Q: What surface does this 71-residue minibinder cover on its target, a putative antitoxin of the TIGR02293 family from Chitinophaga?

Target: MMSAKAKRTGPAAPRKSTPAAHSQSSQDKPAPAAEASGISQAFKDIDLKNNYQLVTKALSGVYADTFIKFVDLANISRNDLAAAMNISAKTIKNKLADKAPLDPNQGEHLLKIIALFEMGEQVFGGLEGFKRWLERPFFGKARKPEDFIRTTGGVDLIMDELKRLAYGDAI

Starting binder: MEDEFTDIEESAALNVRMAKLMGETPKDIKEFIKNYLKENSKSYDSFLKRLKEKAKNNPYIEYYYNILMEK

Modelled complex:
């Protein structure tokens, strides 16, 4: 159990200064397009790129409020996300009303999907392009990229490819 | 216009890799990518050139390019 003394105040740490770790004094760029930063901003209290923190958060308890927050932010169907996570909509409703955490595997799955959307937003420069890619069947197949998010392993497969593209774009 | 081209390129690159993971042959992957780009009014040759240029500075993208160049 995390001693979550409500210590969400990453006071200025994530906003404080430029990532001068590159030492070449990356110029202070204006904030990215608001659409591109929506997921990152809404979930900045979790380092979505740190798998240890995702697992630890899932073990500590991911609450149904996180599910609701994400579907509203990403403008996706609650039923579709619940189906992808193998959870009934009623289970989400009950967890929300009872203020009970999701099962650890479900919480991890949700956090990984959120992380996937954050990376997809970065790669595509917005959620709409990423969402269109998820929904379009692969050429000559009935399978869609979004079918893979039904398992954490499938999410990891897509995440690995998004990271490859994001790393190249950053170079 | 360049932004749309970028989104189509990102999708095409992801589809190259995903098709490879699903066990498609390089020949079928090339065909899929050509059809995808044609449906979106984009040139395969332009995509390939851009992918090659990106591959010079990104070994991960070089992998995608090599899949399309595999005999």
């Amino acid at each position: 159990m995390m001693s979550a003394k409500a210590k969400r105040t990453g006071p200025a740490a994530p906003r404080k200064s430029t990532p001068a770790a590159h030492s070449q004094s990356s110029q202070d760029k204006p904030a990215p397009a608001a659409e591109a930063s929506g997921i990152s901003q809404a979930f900045k209290d979790i380092d979505l790129k740190n798998n240890y923190q995702l697992v630890t958060k899932a073990l500590s308890g991911v609450y149904a409020d996180t599910f609701i927050k994400f579907v509203d932010l990403a403008n996706i169907s609650r039923n579709d996300l619940a189906a992808a996570m193998n959870i009934s909509a009623k289970t989400i409703k009950n967890k929300l009303a009872d203020k009970a955490p999701l099962d650890p595997n479900q919480g991890e799955h949700l956090l990984k999907i959120i992380a996937l959307f954050e990376m997809g937003e970065q790669v595509f420069g917005g959620l709409e392009g990423f969402k269109r890619w998820l929904e379009r069947p692969f050429f000559g197949k009935a399978r869609k990229p979004e079918d893979f998010i039904r398992t954490t392993g499938g999410v990891d497969l897509i995440m690995d490819e998004l990271k490859r593209l994001a790393y190249g774009d950053a170079i | 216009m360049e932004d749309e081209f970028t989104d189509i390129e990102e999708s095409a690159a992801l589809n190259v890799r995903m098709a490879k993971l699903m066990g498609e042959t390089p020949k079928d992957i090339k065909e899929f990518i050509k059809n995808y780009l044609k449906e979106n009014s984009k040139s395969y040759d332009s995509f390939l050139k851009r992918l090659k240029e990106k591959a010079k500075n990104n070994p991960y993208i070089e992998y995608y390019y090599n899949i399309l160049m595999e005999k």

A: It covers a hydrophobic patch formed by several helices and an aromatic loop, bordered by charged side chains. The structures and binding changes here all come from computation, not measurement. Residues numbered above 71 are the target's; lower ones are the binder's unless stated otherwise. Each variant is built on the incumbent, the best design so far.

Q: Evaluate L14Y with L21Y: better binder, worse binder, or equivalent?

A: A far worse binder, by prediction, so the starting design stays. In helix 1, L14 nestles among F124, W133, E161, L162 and L165, while L21 only grazes L157 and E161. The variant cannot be placed reliably. Tyrosine may crowd the pocket at 14, but neither substitution is isolated.

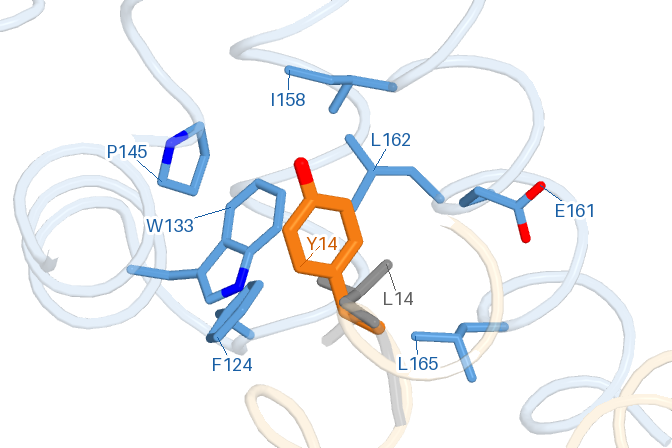
L14Y overlaid on the earlier pose near F124, W133 and L165, with the old side chain gray, the new orange and target residues blue. The close-ups each come from a single predicted structure, whose polar contacts are dashed; a bond that most other predictions lack is treated as absent in the text.

Q: Tell me what D7S with A19L does to affinity.

A: The pair raises predicted affinity and carries forward. Both sit in helix 1. Position 7 still just brushes the target, but L19 reaches F138, where alanine had no lasting contact. Elsewhere, N58 gains a hydrogen bond to the R164 backbone and I61 meets L165. The added packing may help.

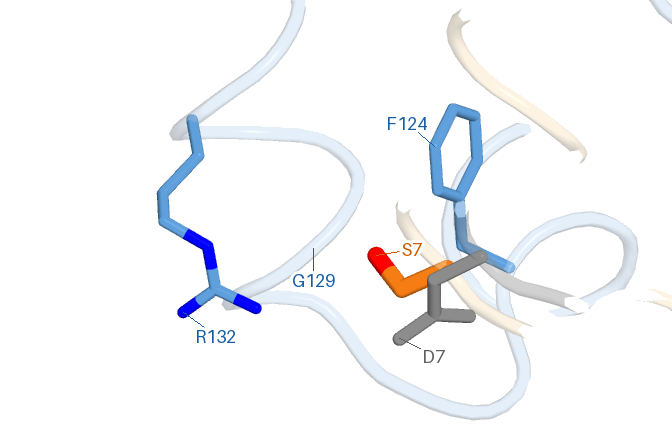
D7S beside target F124, G129 and R132.

Q: Following M18A, how does the binder compare with the incumbent?

A: It is predicted to bind far worse. M18 extends from helix 1 to W133, F138 and F148, and with alanine no dependable pose emerges. Shortening the side chain probably leaves a cavity among those rings.

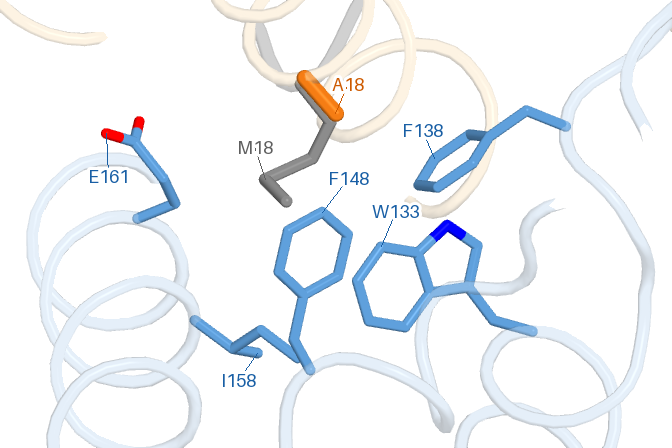
M18A overlaid on the earlier pose near target W133, F138 and F148.

Q: Is E24W better, worse, or equivalent?

A: Far worse in predicted binding. Loop residue E24 lies against K141 and forms a salt bridge with it, while the variant's placement is uncertain. Losing the charge, adding a bulky ring, or both could be responsible.

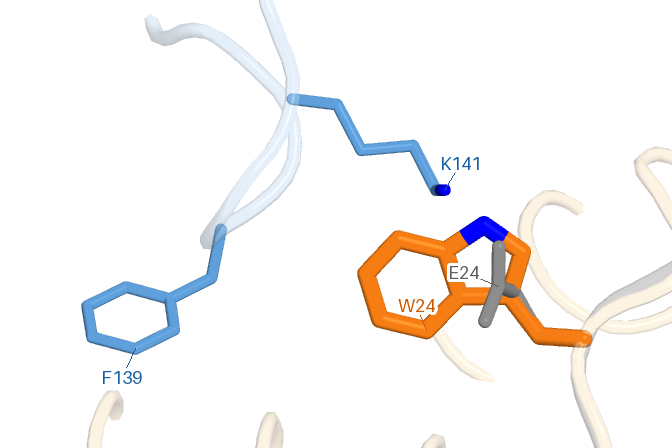
E24W overlaid on the earlier pose near target F139 and K141.

Q: What does E10I do to affinity?

A: It raises predicted affinity greatly and joins the incumbent. In helix 1, E10 rested against F124; isoleucine covers both V123 and F124. A branched hydrocarbon likely suits this greasy spot better than a carboxylate, which is costly to withdraw from water. Elsewhere, F32 meets K141 and N40 hydrogen-bonds to R136, while A13 leaves L165.

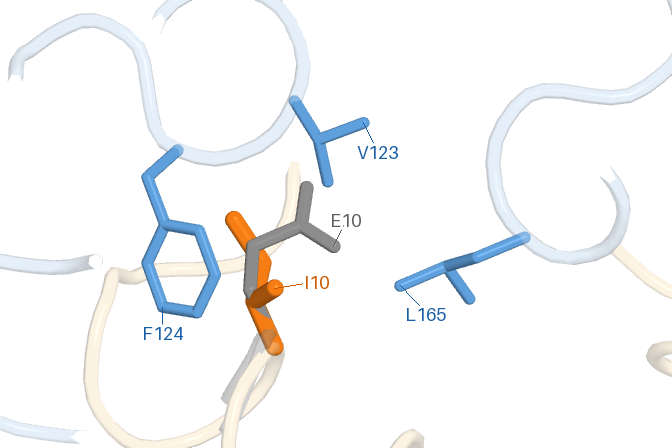
E10I beside target V123, F124 and L165.

Q: After N35D with I61L, how does binding compare?

A: It is predicted to be comparable, and neither is kept. N35 in helix 2 leaned on F139, and I61 in helix 4 on L165. Their replacements only skim those partners, and E39 loses F139, a loosening that seems tolerable.

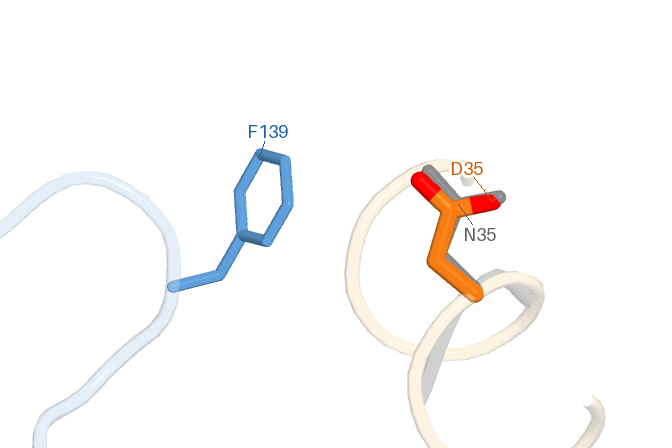
N35D near target F139, with the old binder overlaid on the new pose.

Q: Evaluate M22I with Y36I: better, worse, or equivalent?

A: Far worse, as modelled. M22 in helix 1 touched F138, K141 and R143; isoleucine retains only F138. Position 36 in helix 2 still meets R136, but the binder shifts, parting E24 and F32 from K141 and N35 from F139. The shorter, branched side chains may fit the target's loop poorly.

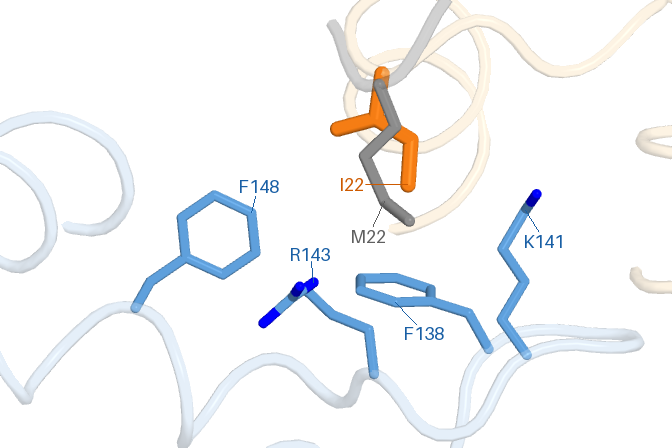
M22I beside target F138, K141, R143 and F148.

Q: Tell me what S7M with R17E does to affinity.

A: The pair lowers computed affinity. The M7 backbone hydrogen-bonds to the target's D28 and K29, outside the main patch. In helix 1, R17 formed a salt bridge with E161; glutamate pairs with R164 instead but puts negative charge beside E161. That repulsion may contribute, as may the lost bond between N40 and R136.

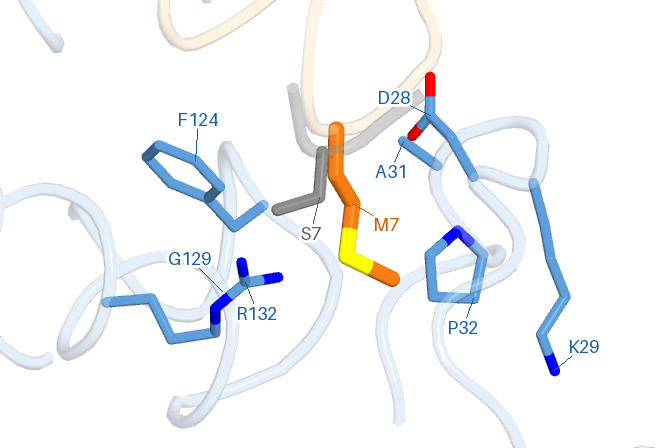
S7M with target D28, K29, F124 and R132.

Q: Following R17H with N40D, how does the binder compare with the incumbent?

A: It is predicted to bind better and becomes the incumbent. H17 hydrogen-bonds to E161 and lies against R164, where arginine had brought like charges together. In helix 2, D40 replaces a hydrogen bond to R136 with salt bridges to R132 and R136. M18 also gains W133 and E161, though Y64 loses its bond to E161. Better charge matching at either position is a plausible cause.

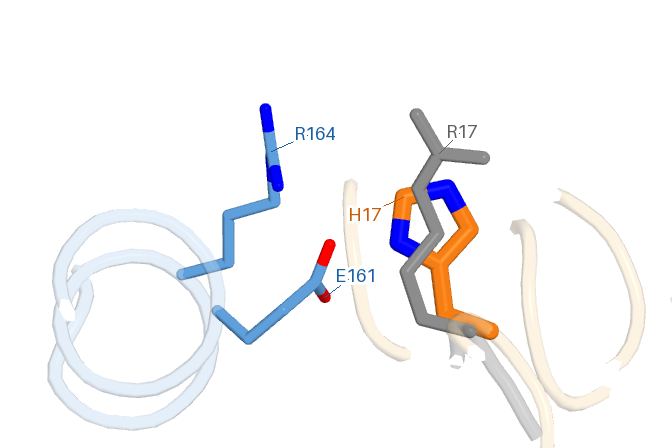
R17H beside target E161 and R164.

Q: Does S11M make a better, worse, or equivalent binder?

A: An equivalent one, by prediction, so serine stays. S11 in helix 1 touches W133, and methionine adds F124, R132 and R136. The extra contact brings no evident benefit.

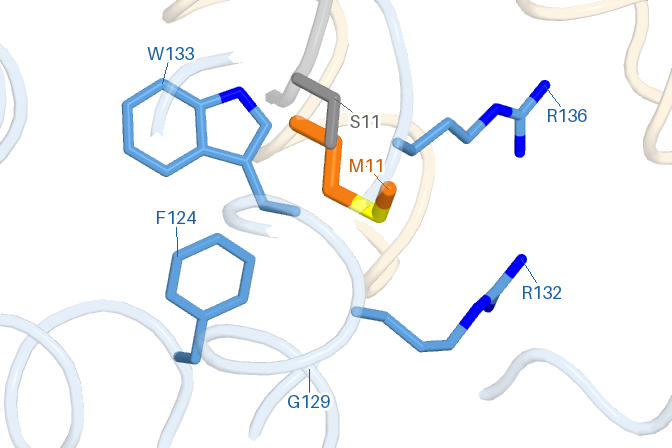
S11M among target F124, R132, W133 and R136.

Q: What does I67V do to affinity?

A: It lowers predicted affinity. Neither side chain at this helix 4 position holds a contact with the target, yet the pose moves: H17 loses E161 and R164, while N15 and I33 gain F139 and L19 gains K141. Perhaps isoleucine supports the packing of the binder's own helices.

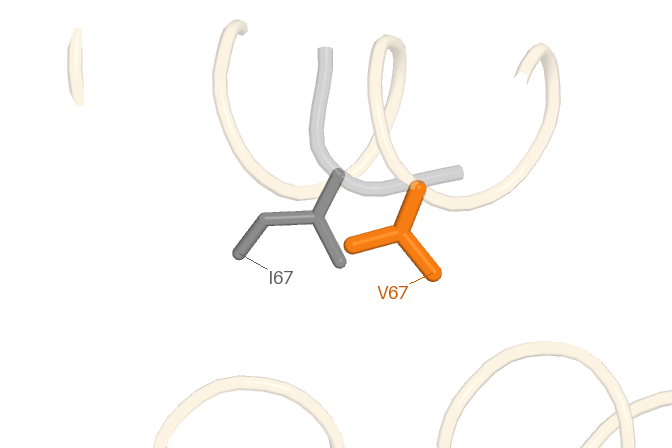
I67V, with the old binder overlaid on the new pose and no target residue close enough to draw.

Q: With E53I, how does binding compare?

A: It is computed to be about the same, and the incumbent stands. Position 53 in helix 3 makes no stable target contact as either residue, which probably explains the indifference.

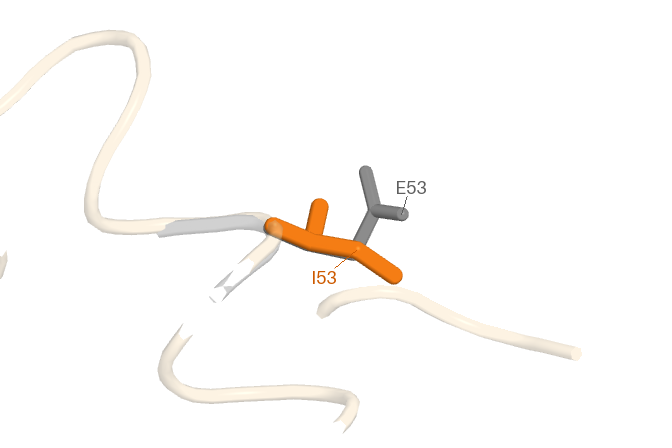
E53I, with the old binder overlaid on the new pose and no target residue close enough to draw.

Q: Evaluate S11G with L19G: better, worse, or equivalent?

A: Equivalent in the predictions, and neither is adopted. G11 hydrogen-bonds to W133 through its backbone, while G19 gives up F138 and merely grazes F139. N15 also leaves F138, but M22 and I29 reach F139 and F32 reaches F138, possibly compensating.

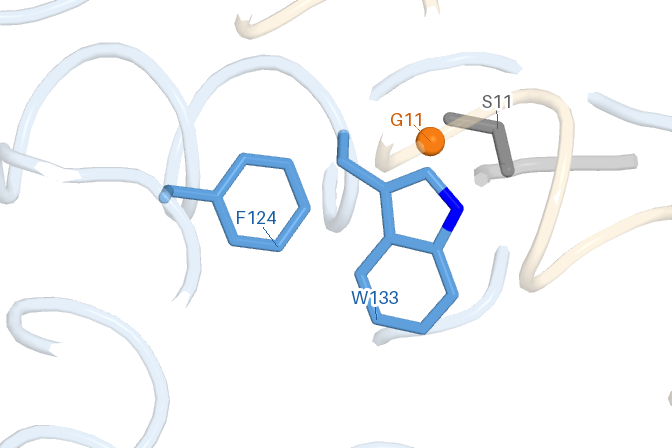
S11G beside target F124 and W133.

Q: Tell me what F5L with K71D does to affinity.

A: Predicted affinity is essentially unchanged, so neither carries forward. Both lie in loops at the binder's ends, without persistent target contact before or after. F32 picks up F138, to no apparent effect.

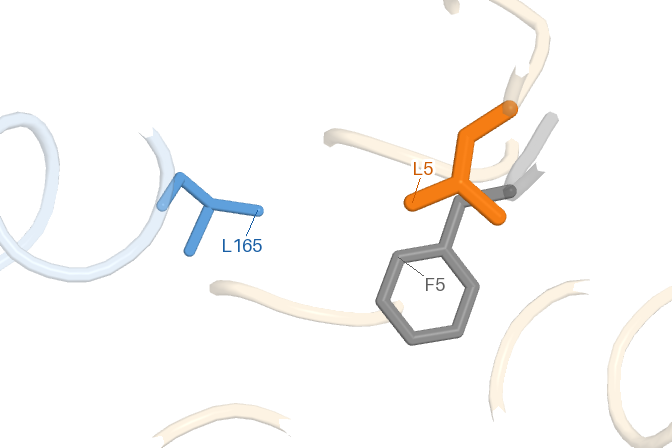
F5L with target L165.

Q: Following M18E with N35D, how does the binder compare?

A: It is expected to bind far worse. E18 keeps F138 but loses W133 and F148, and brings its charge close to E161. D35 lets go of F139. Since N35D was tolerated in another pairing, an acid in the aromatic pocket is the likelier cause, though it is not isolated.

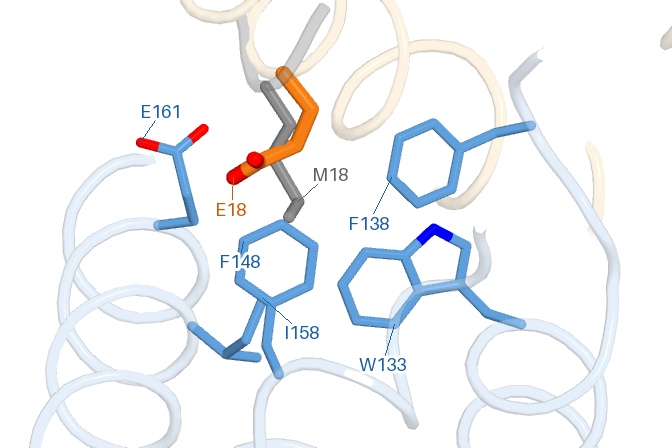
M18E among target W133, F138, F148 and E161.

Q: Is M18Y with Y60V better, worse, or equivalent?

A: Far worse in modelled binding. Y18 hydrogen-bonds to the L157 backbone but loses F148. In helix 4, Y60 lay against R164 and Y167; valine exchanges Y167 for L165. The binder shifts, and H17 and N58 lose contacts with R164. A rigid ring may fit poorly where methionine could bend, though removing the ring at 60 could also matter.

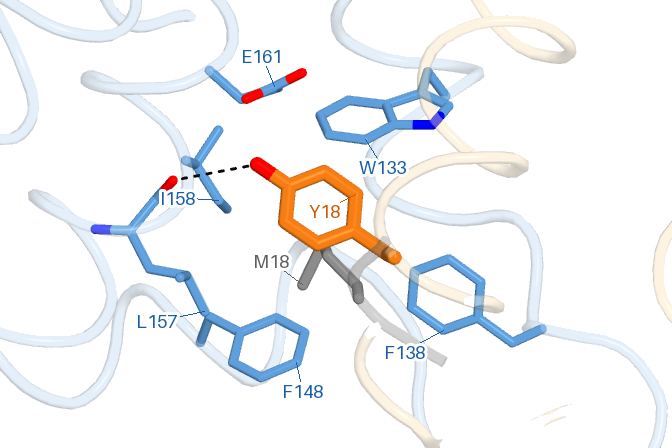
M18Y among target W133, F138, F148, L157 and E161.

Q: What does F5I with L21Y do to affinity?

A: The pair lowers predicted affinity. Position 5 remains off the interface, Y21 loses leucine's faint touch on E161, and F32 gains F138. These contacts do not explain the decline.

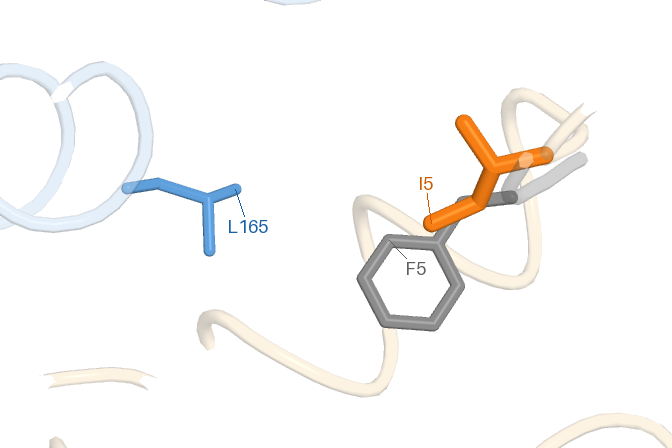
F5I with target L165.

Q: Following S11G alone, how does binding compare with the incumbent's?

A: It is predicted to be comparable, so serine remains. A backbone hydrogen bond to W133 replaces serine's packing there. As glycine is neutral with or without L19G, the L19 side chain appears dispensable in this background.

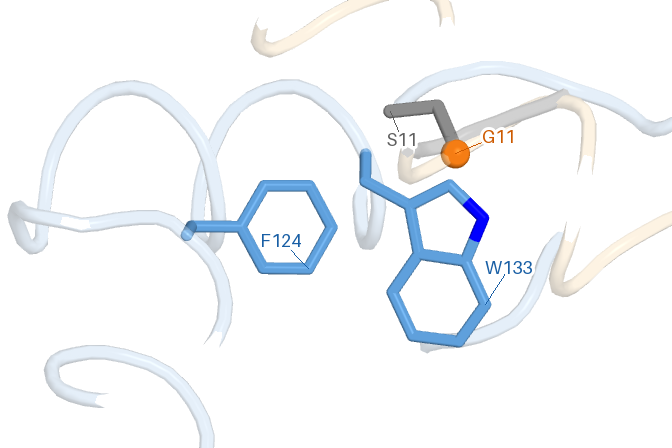
S11G with target F124 and W133.

Q: Which design is best overall?

A: The one carrying D7S, E10I, R17H, A19L and N40D. It is predicted to bind far better than the start, with a confidently modelled interface.

Final binder: MEDEFTSIEISAALNVHMLKLMGETPKDIKEFIKNYLKEDSKSYDSFLKRLKEKAKNNPYIEYYYNILMEK

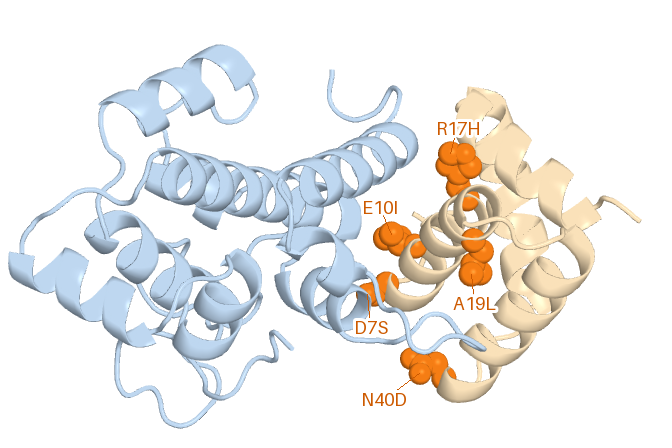
The whole final complex, target pale blue and binder pale orange, with side chains that differ from the start as orange spheres.

Q: What does this target want from a binder?

A: The predictions favor a hydrophobic face on helix 1: isoleucine at 10 against V123 and F124, leucine at 14 among F124, W133 and L165, and flexible methionine at 18 against W133, F138 and F148. Single substitutions support 10 and 18; the case for 14 rests on its contacts and a paired change.

Around that core they favor matched charges: glutamate at 24 for K141 and, as a pair, aspartate at 40 for R132 and R136 with histidine at 17 beside E161 and R164. M22, Y36 and Y60 seem worth keeping for their long or aromatic side chains, although each changes only alongside another substitution. Position 11 tolerates glycine, serine or methionine.

They disfavor shrinking M18 or trimming I67, even though the latter lies off the interface. Variants with an acid or a ring at 18, tyrosine at 14 or 21, or tryptophan at 24 are also predicted to bind worse.